# Mutating a minibinder against LSm6, step by step

The target was the tetrapod U6 snRNA-associated Sm-like protein LSm6: MSLRKQTPSDFLKQIIGRPVVVKLNSGVDYRGVLACLDGYMNIALDQTEEYVNGQLKNKYGDAFIRGNNVLYISTQKRRM

The starting design was a 94-residue minibinder: LSDKEVIEILEEKLMEKLDELNKWMKENGEDEDSEIFVPFNLEMIYKTAKQDGFKKIKKAIKQLKKEKKEEKDELVKRVKQAQIEILEEVIELQ

Structure prediction before any mutation:
Amino acid sequence: MSLRKQTPSDFLKQIIGRPVVVKLNSGVDYRGVLACLDGYMNIALDQTEEYVNGQLKNKYGDAFIRGNNVLYISTQKRRM
Amino acid sequence: LSDKEVIEILEEKLMEKLDELNKWMKENGEDEDSEIFVPFNLEMIYKTAKQDGFKKIKKAIKQLKKEKKEEKDELVKRVKQAQIEILEEVIELQ
Repeated sequence: MSLRKQTPSDFLKQIIGRPVVVKLNSGVDYRGVLACLDGYMNIALDQTEEYVNGQLKNKYGDAFIRGNNVLYISTQKRRM
Repeated sequence: LSDKEVIEILEEKLMEKLDELNKWMKENGEDEDSEIFVPFNLEMIYKTAKQDGFKKIKKAIKQLKKEKKEEKDELVKRVKQAQIEILEEVIELQ
């Protein structure tokens, strides 16, 4: 039997520090470096850019995203 | 079943859905090395079910099914389907 028993929290901790796209329930994308998250799935991003319909709309330094607004988080191939 | 055991079952189910999503992304996405995570506060969802019964959870399932039907983006549809299945498991584990 597999001893894989990786939890969702274990997986999420492995992606801290990596470039990500955060897709909101609204359809807006935030791109940045995942800085941290809390037990309520709130997300802090560094070097954050906001995209709407594939177009860059805003640039932020640090951003905080409420967990209940997040649809998914996807890692990017490169750390930049 | 204890609360801890229910949470562990739900966590395992969530990891199964994440594996399915990541496999689909690898086969159909532009970046085959991308990994996807769907943020689900399983403890909060389970506590809601215990405290308020399944009314809110059933409402959320109905809304997600409606949103999924109207959604054009295949990845988003699959994420909403995973959310639906996790919420249904919460009900079934009672």

The site on LSm6 combined a helix carrying Pro8, Phe11 and Leu12 with a strand running from Leu71 to Thr75. The binder laid its own strand alongside, with backbone hydrogen bonds from Glu35 to target Thr75 and from Phe37 to target Ile73. Its first helix covered target Gln6, Thr7 and Pro8, while its fourth rested on target Leu71 and Tyr72.

Every structure and binding effect described here was computed, not measured. Below, residues belong to the binder unless assigned to the target.

## Step 1: D33H + K80G

Loop residue Asp33 had only grazed target Thr75 and Lys77, and Lys80 in the fourth helix had brushed target Leu71. The variant was inferior by the score to the starting design, which remained the running best.

His33 lay against target Val21 and Ser74 and hydrogen-bonded to the latter, while Gly80 made no lasting contact. Glycine may have destabilized the helix enough to outweigh these gains, but neither mutation was tested alone.

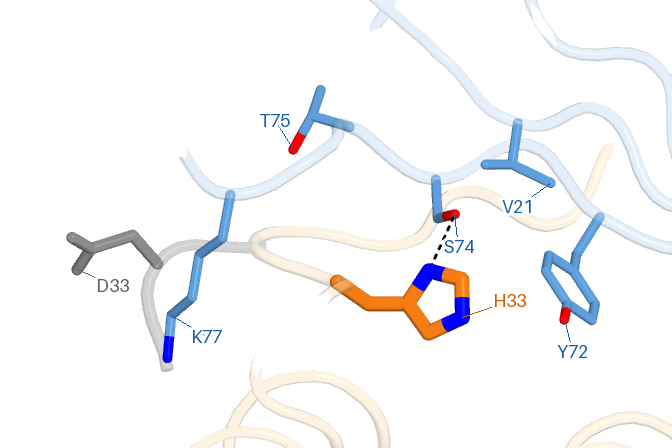
D33H near target Val21 and Ser74, with the old binder laid onto the new pose, the old side chain gray, the new one orange and target residues blue. Dashes in these pictures mark polar contacts in a single prediction; the description keeps to bonds found in a majority of the models.

## Step 2: S34Y + P39Y

These loop positions flanked the binder's strand: Ser34 had hydrogen-bonded to the backbone of target Thr75, and Pro39 had nestled against target Met41 and Val70. By the score, the pair was far inferior.

The complex could not be modelled reliably, leaving the new contacts unknown. Tyrosine may simply have been too large for one or both places.

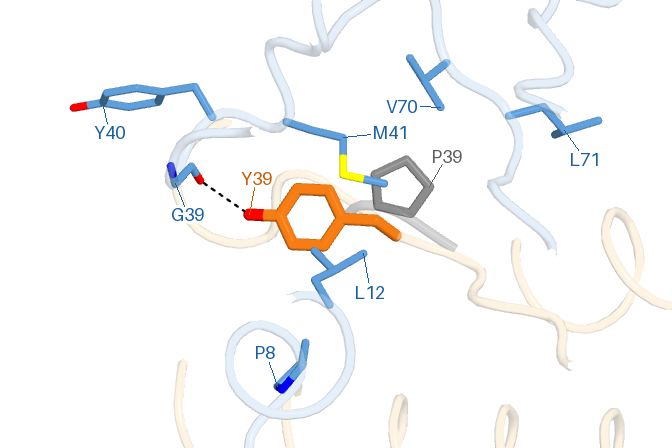
P39Y near target Tyr40, Met41 and Val70.

## Step 3: E11Y + M44F

Glu11 in the first helix had rested on target Thr7 and Pro8, whereas Met44 in the second had no stable target contact. The result was inferior by the score.

Tyr11 kept only target Pro8, and Phe44 found no partner. Leu14 also lost target Pro8, and Met15 lost target Gln6 and Thr7, suggesting that the added bulk had unseated the first helix.

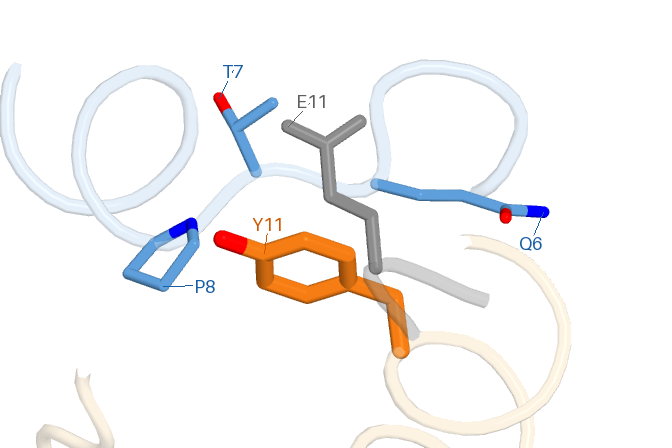
E11Y beside target Gln6, Thr7 and Pro8.

## Step 4: M25T + V38W

Met25 in the first helix had skimmed target Ser74, and loop residue Val38 had lightly touched target Leu71 and Tyr72. The score rated this variant inferior to the running best.

Trp38 packed against target Tyr72, but Thr25 made no persistent contact and Glu35 lost its salt bridge to target Arg18. That loss, or threonine's poor fit in helices, may have offset the aromatic packing.

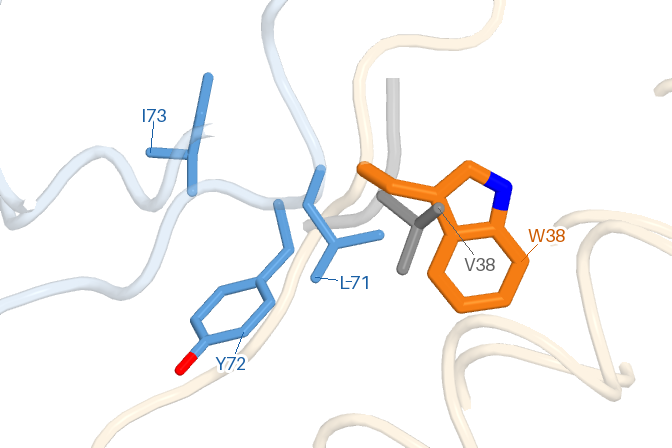
V38W beside target Leu71, Tyr72 and Ile73.

## Step 5: E11K + M15L

In the first helix, Glu11 had covered target Thr7 and Pro8, and Met15 had covered both plus target Gln6. Changing them together gave a design far inferior by the score.

Lys11 had no stable contact, and Leu15 only brushed target Arg4 and Gln6. The salt bridge to target Arg18 also disappeared. Branched leucine may have lacked methionine's reach, and lysine may have been unwelcome near the target's basic N-terminal segment.

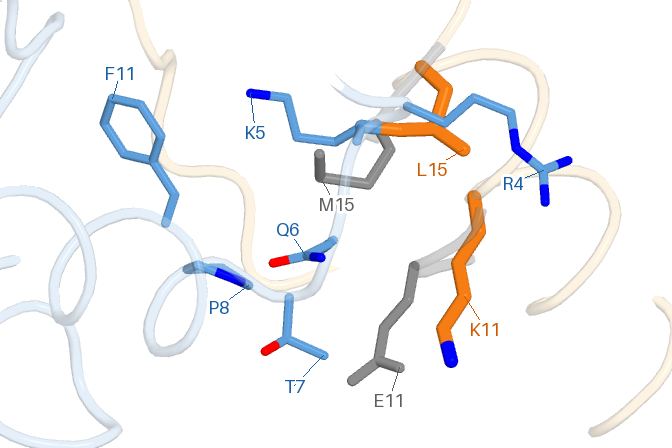
E11K + M15L near target Arg4, Gln6, Thr7 and Pro8.

## Step 6: E35H + F37M

On the strand, Glu35 had touched target Phe11 and paired with target Arg18, while Phe37 had sat among target Pro8, Phe11 and Leu12. This combination proved inferior by the score.

Both replacements kept the packing partners and backbone hydrogen bonds, but His35 formed no salt bridge. Flexible methionine may also have filled the hydrophobic patch less well than a ring, since touching the same residues does not guarantee the same fit.

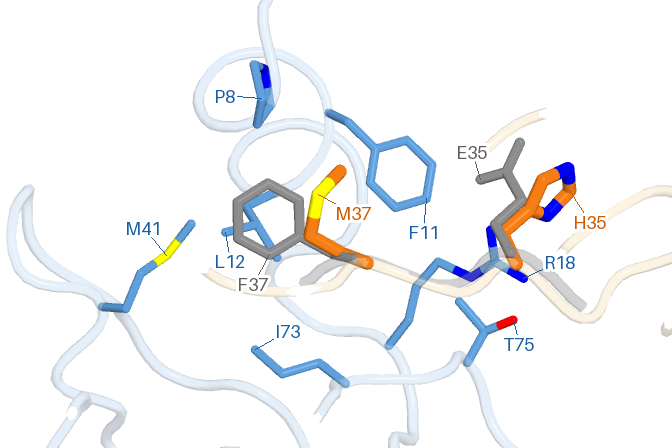
E35H + F37M with target Pro8, Phe11, Leu12 and Arg18.

## Step 7: I36V + N41L

Strand residue Ile36 had leaned on target Tyr72, and loop residue Asn41 had just reached target Gly39. The variant came out inferior by the score.

Val36 retained target Tyr72, Leu41 gained target Tyr40 and Met41, and Phe37 and Val79 added contacts. The salt bridge to target Arg18 was lost, but the contacts alone did not clearly explain the outcome.

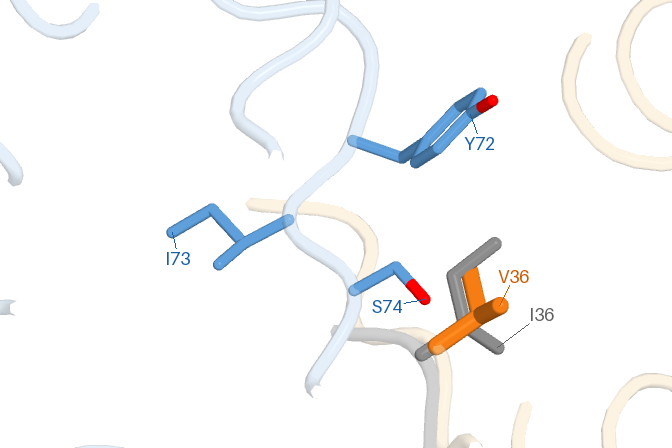
I36V beside target Tyr72, Ile73 and Ser74.

## Step 8: V38E + N41K

In the loop after the strand, Val38 had made glancing contact with target Leu71 and Tyr72, as had Asn41 with target Gly39. The charged pair was far inferior by the score.

Lys41 lay against target Tyr40 and hydrogen-bonded to its backbone, while Glu38 scarcely reached target Leu71. Met15 lost target Gln6, and Glu35 lost its salt bridge. A plausible cost was stripping water from charged groups beside a largely nonpolar surface.

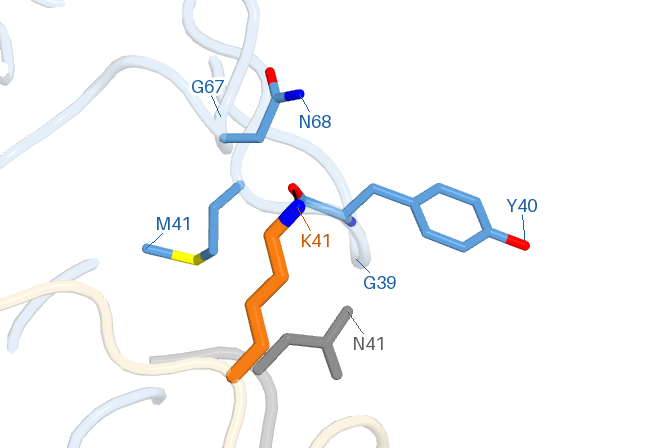
N41K near target Gly39, Tyr40 and Met41.

## Step 9: M15F + L75Y

Met15 had spanned target Gln6 to Pro8, and Leu75 in the fourth helix had pressed against target Tyr72. The score judged the result far inferior.

No dependable pose emerged. Either rigid ring could have crowded a place that had suited an aliphatic side chain.

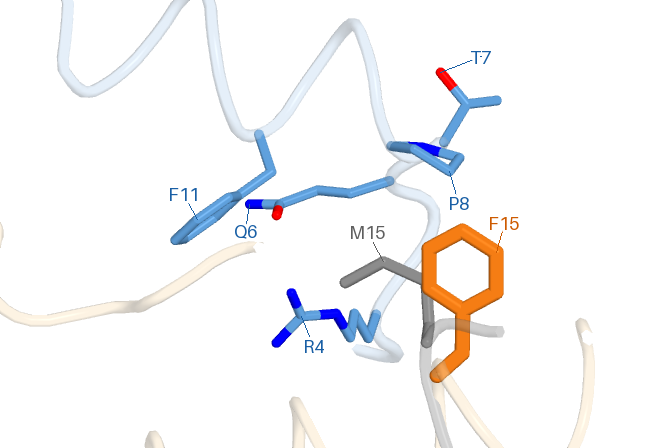
M15F near target Gln6, Thr7, Pro8 and Phe11.

## Step 10: P39Y + N41M

Pro39 had contacted target Met41 and Val70, with Asn41 at the edge of target Gly39. This loop variant was far inferior by the score, leaving the starting design in place.

Its placement on the target was uncertain. Both variants containing P39Y had now behaved this way, which suggested a need for compact, rigid proline, although each carried a second mutation.

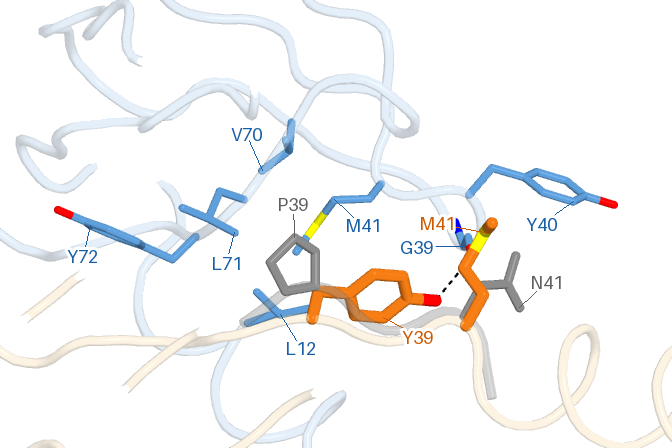
P39Y + N41M near target Gly39, Met41 and Val70.

## Step 11: M25R + E35K

Met25 had hardly touched target Ser74, while Glu35 had met target Phe11, Arg18 and Thr75. The variant was superior by the score and became the running best, carrying both mutations forward.

Arg25 hydrogen-bonded to the backbone of target Thr75. Lys35 gave up the salt bridge but kept the strand pairing, lay along target Phe11, Gln14 and Ile15, and hydrogen-bonded to that glutamine. Met15 and Leu18 also gained target Phe11. Lysine probably suited this spot because its hydrocarbon stem could cover nonpolar surface while its tip reached a polar partner.

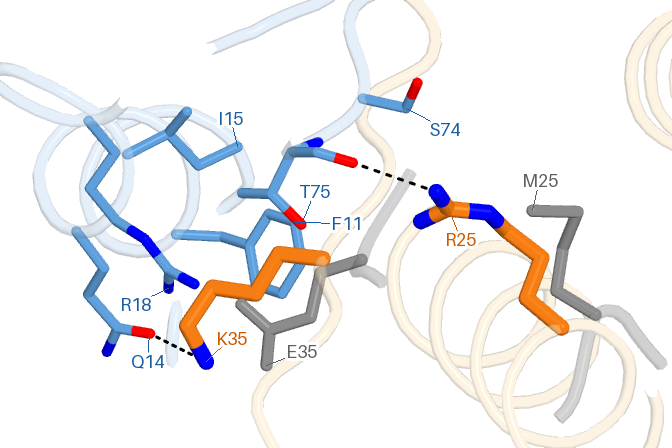
M25R + E35K with target Phe11, Gln14, Ile15 and Thr75.

## Step 12: E11Y + V76M

In the new running best, Glu11 had touched target Pro8, and Val76 in the fourth helix had touched target Leu71. By the score, the double mutant was far inferior.

There was no trustworthy pose to inspect. E11Y had also accompanied the decline in step 3, though the longer Met76 could have disturbed the fit too.

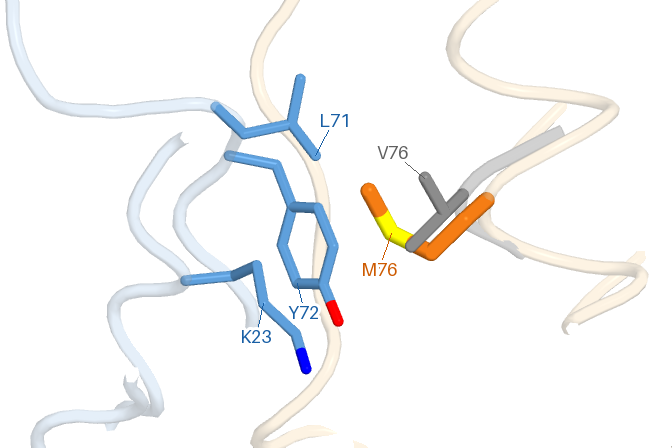
V76M near target Lys23, Leu71 and Tyr72, with the variant laid onto the earlier design's pose.

## Step 13: E11F + G29W

Glu11 had sat against target Pro8, and the backbone of loop residue Gly29 had hydrogen-bonded to target Lys77. These mutations left the design far inferior by the score.

Phe11 covered target Gln6 to Pro8, but Leu14 lost target Pro8, Met15 and Leu18 lost target Phe11, and Trp29 held no contact. The ring at position 11 may have displaced its neighbours, or the loop may have needed glycine's flexibility.

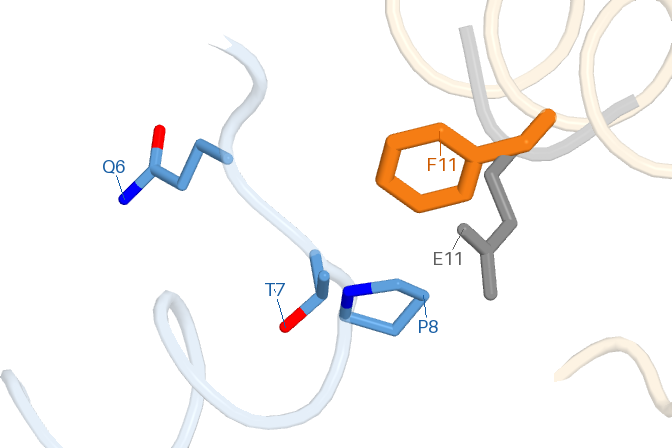
E11F beside target Gln6, Thr7 and Pro8.

## Step 14: L14I + I36L

Leu14 in the first helix had contacted target Pro8, and Ile36 had by now reached both target Tyr72 and Ser74. The score rated this exchange superior, and both mutations joined the running best.

Ile14 and Leu36 kept the same partners, while Arg25, Gly29 and Asp31 lost hydrogen bonds to the target. The contacts did not explain the gain, though the altered branching may have improved the fit.

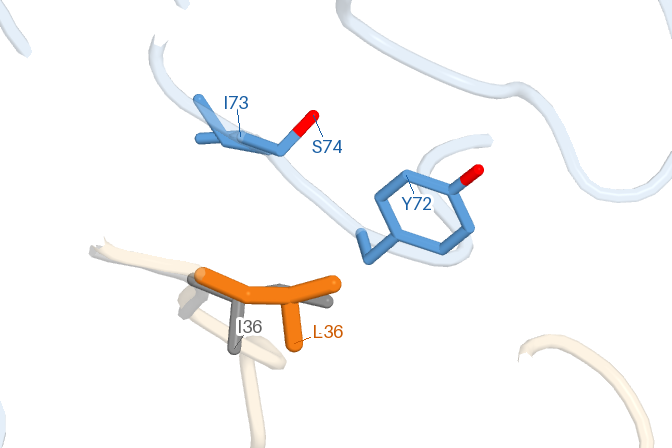
I36L beside target Tyr72, Ile73 and Ser74.

## Step 15: M15T + K35L

Met15 had stretched across target Gln6, Thr7, Pro8 and Phe11, and Lys35 across target Phe11, Gln14 and Ile15. The outcome was far inferior by the score.

Leu35 preserved the packing but not the hydrogen bond to target Gln14. Thr15 touched only target Arg4, and Glu11 and Ile14 lost target Pro8. Shortening residue 15 probably loosened the helix's hold, although the missing hydrogen bond could have contributed.

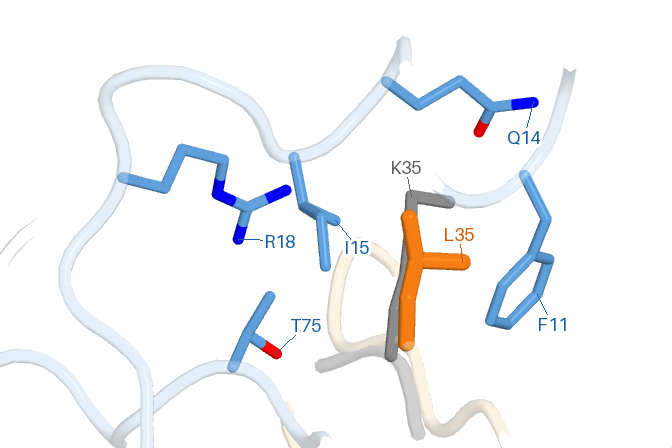
K35L near target Phe11, Gln14 and Ile15.

## Step 16: S34D + L36I

Ser34 had hydrogen-bonded to target Thr75, and Leu36 had covered target Tyr72 and Ser74. Against the running best, this pair was inferior by the score.

Asp34 only skirted target Thr75 to Lys77, Ile36 kept just target Tyr72, and Lys35 lost target Gln14. The result fitted a preference for leucine at 36, but serine's lost hydrogen bond was an equally possible cause.

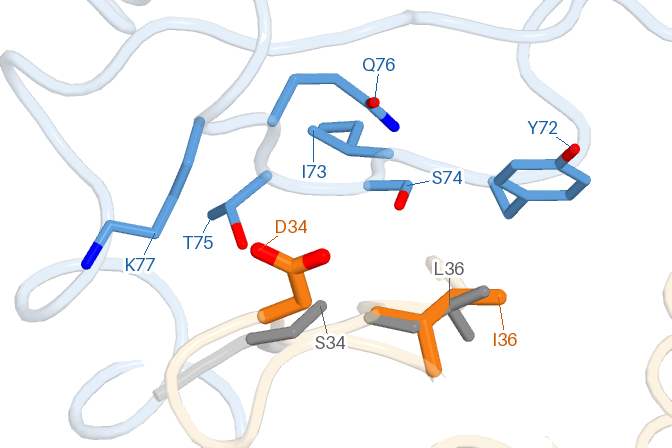
S34D + L36I along target Tyr72, Ser74, Thr75 and Lys77.

## Step 17: L1P + M15G

Leu1 at the N-terminus had made no lasting contact, whereas Met15 had engaged target Gln6, Thr7, Pro8 and Phe11. A design far inferior by the score resulted.

Neither new residue held the target. Glu11 and Ile14 lost target Pro8 and Leu18 lost target Phe11, although Asp33 gained a salt bridge to target Arg78. M15G was the likelier cause, since it removed a central side chain and put glycine in a helix.

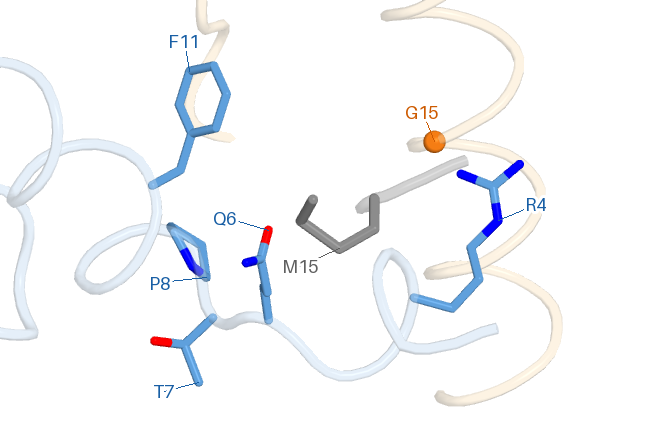
M15G near target Gln6, Thr7, Pro8 and Phe11.

## Step 18: K35E + E70K

Lys35 had lain along target Phe11, Gln14 and Ile15, while Glu70 in the third helix had no regular partner. The score found the variant inferior, and the running best stood.

Glu35 kept target Phe11 and its backbone bonds, but lost target Gln14 and Ile15 without recovering the original salt bridge. Leu18 also lost target Phe11. This supported a preference for lysine at 35, though E70K was not ruled out.

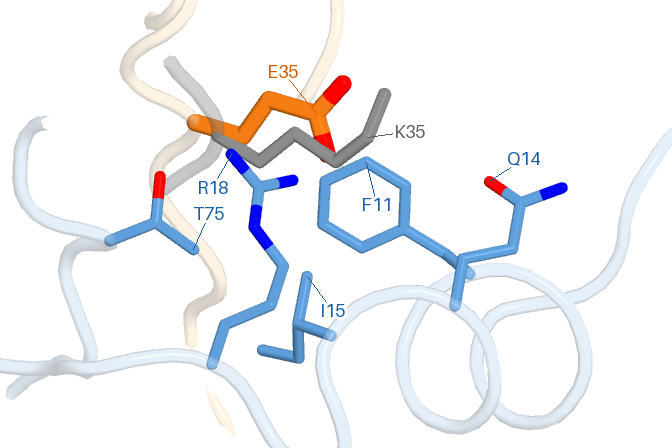
K35E near target Phe11, Gln14, Ile15 and Arg18.

## The final design: L14I + M25R + E35K + I36L

The overall best came from step 14: LSDKEVIEILEEKIMEKLDELNKWRKENGEDEDSKLFVPFNLEMIYKTAKQDGFKKIKKAIKQLKKEKKEEKDELVKRVKQAQIEILEEVIELQ

It was far superior to the start by the score, and its interface was predicted with confidence.

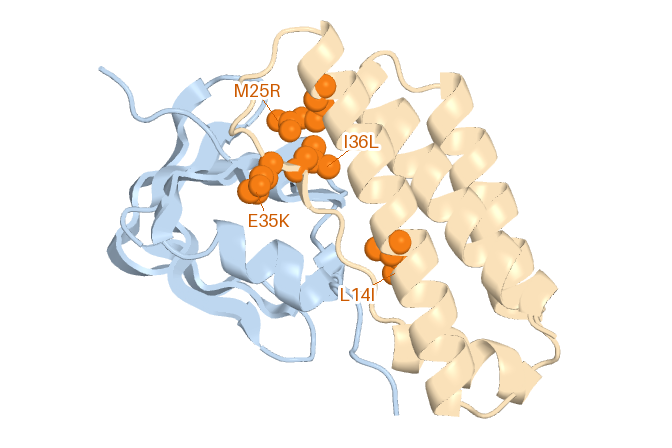
The whole final complex, with the target pale blue, the binder pale orange and side chains that differ from the start as orange spheres.

## What LSm6 wanted from a binder

The predictions favored a strand paired with target Ile73 and Thr75. Along it, they favored aromatic Phe37 against target Pro8, Phe11 and Leu12, leucine at 36 over target Tyr72 and Ser74, and a long, polar-tipped lysine at 35 reaching target Gln14.

In the first helix, they favored long, flexible Met15, supported by Glu11 and aliphatic residues at 14 and 18. Arg25 was retained, though its own contribution was unclear. Compact Pro39 met target Met41 and Val70, while Leu75, Val76 and Val79 covered target Leu71 and Tyr72.

The predictions disfavored variants that replaced Met15, put aromatic rings at 11 or 39, charged positions 38 and 41, enlarged 75 or 76, or introduced glycine into helices. Because the mutations always came in pairs, each of these preferences remained an inference.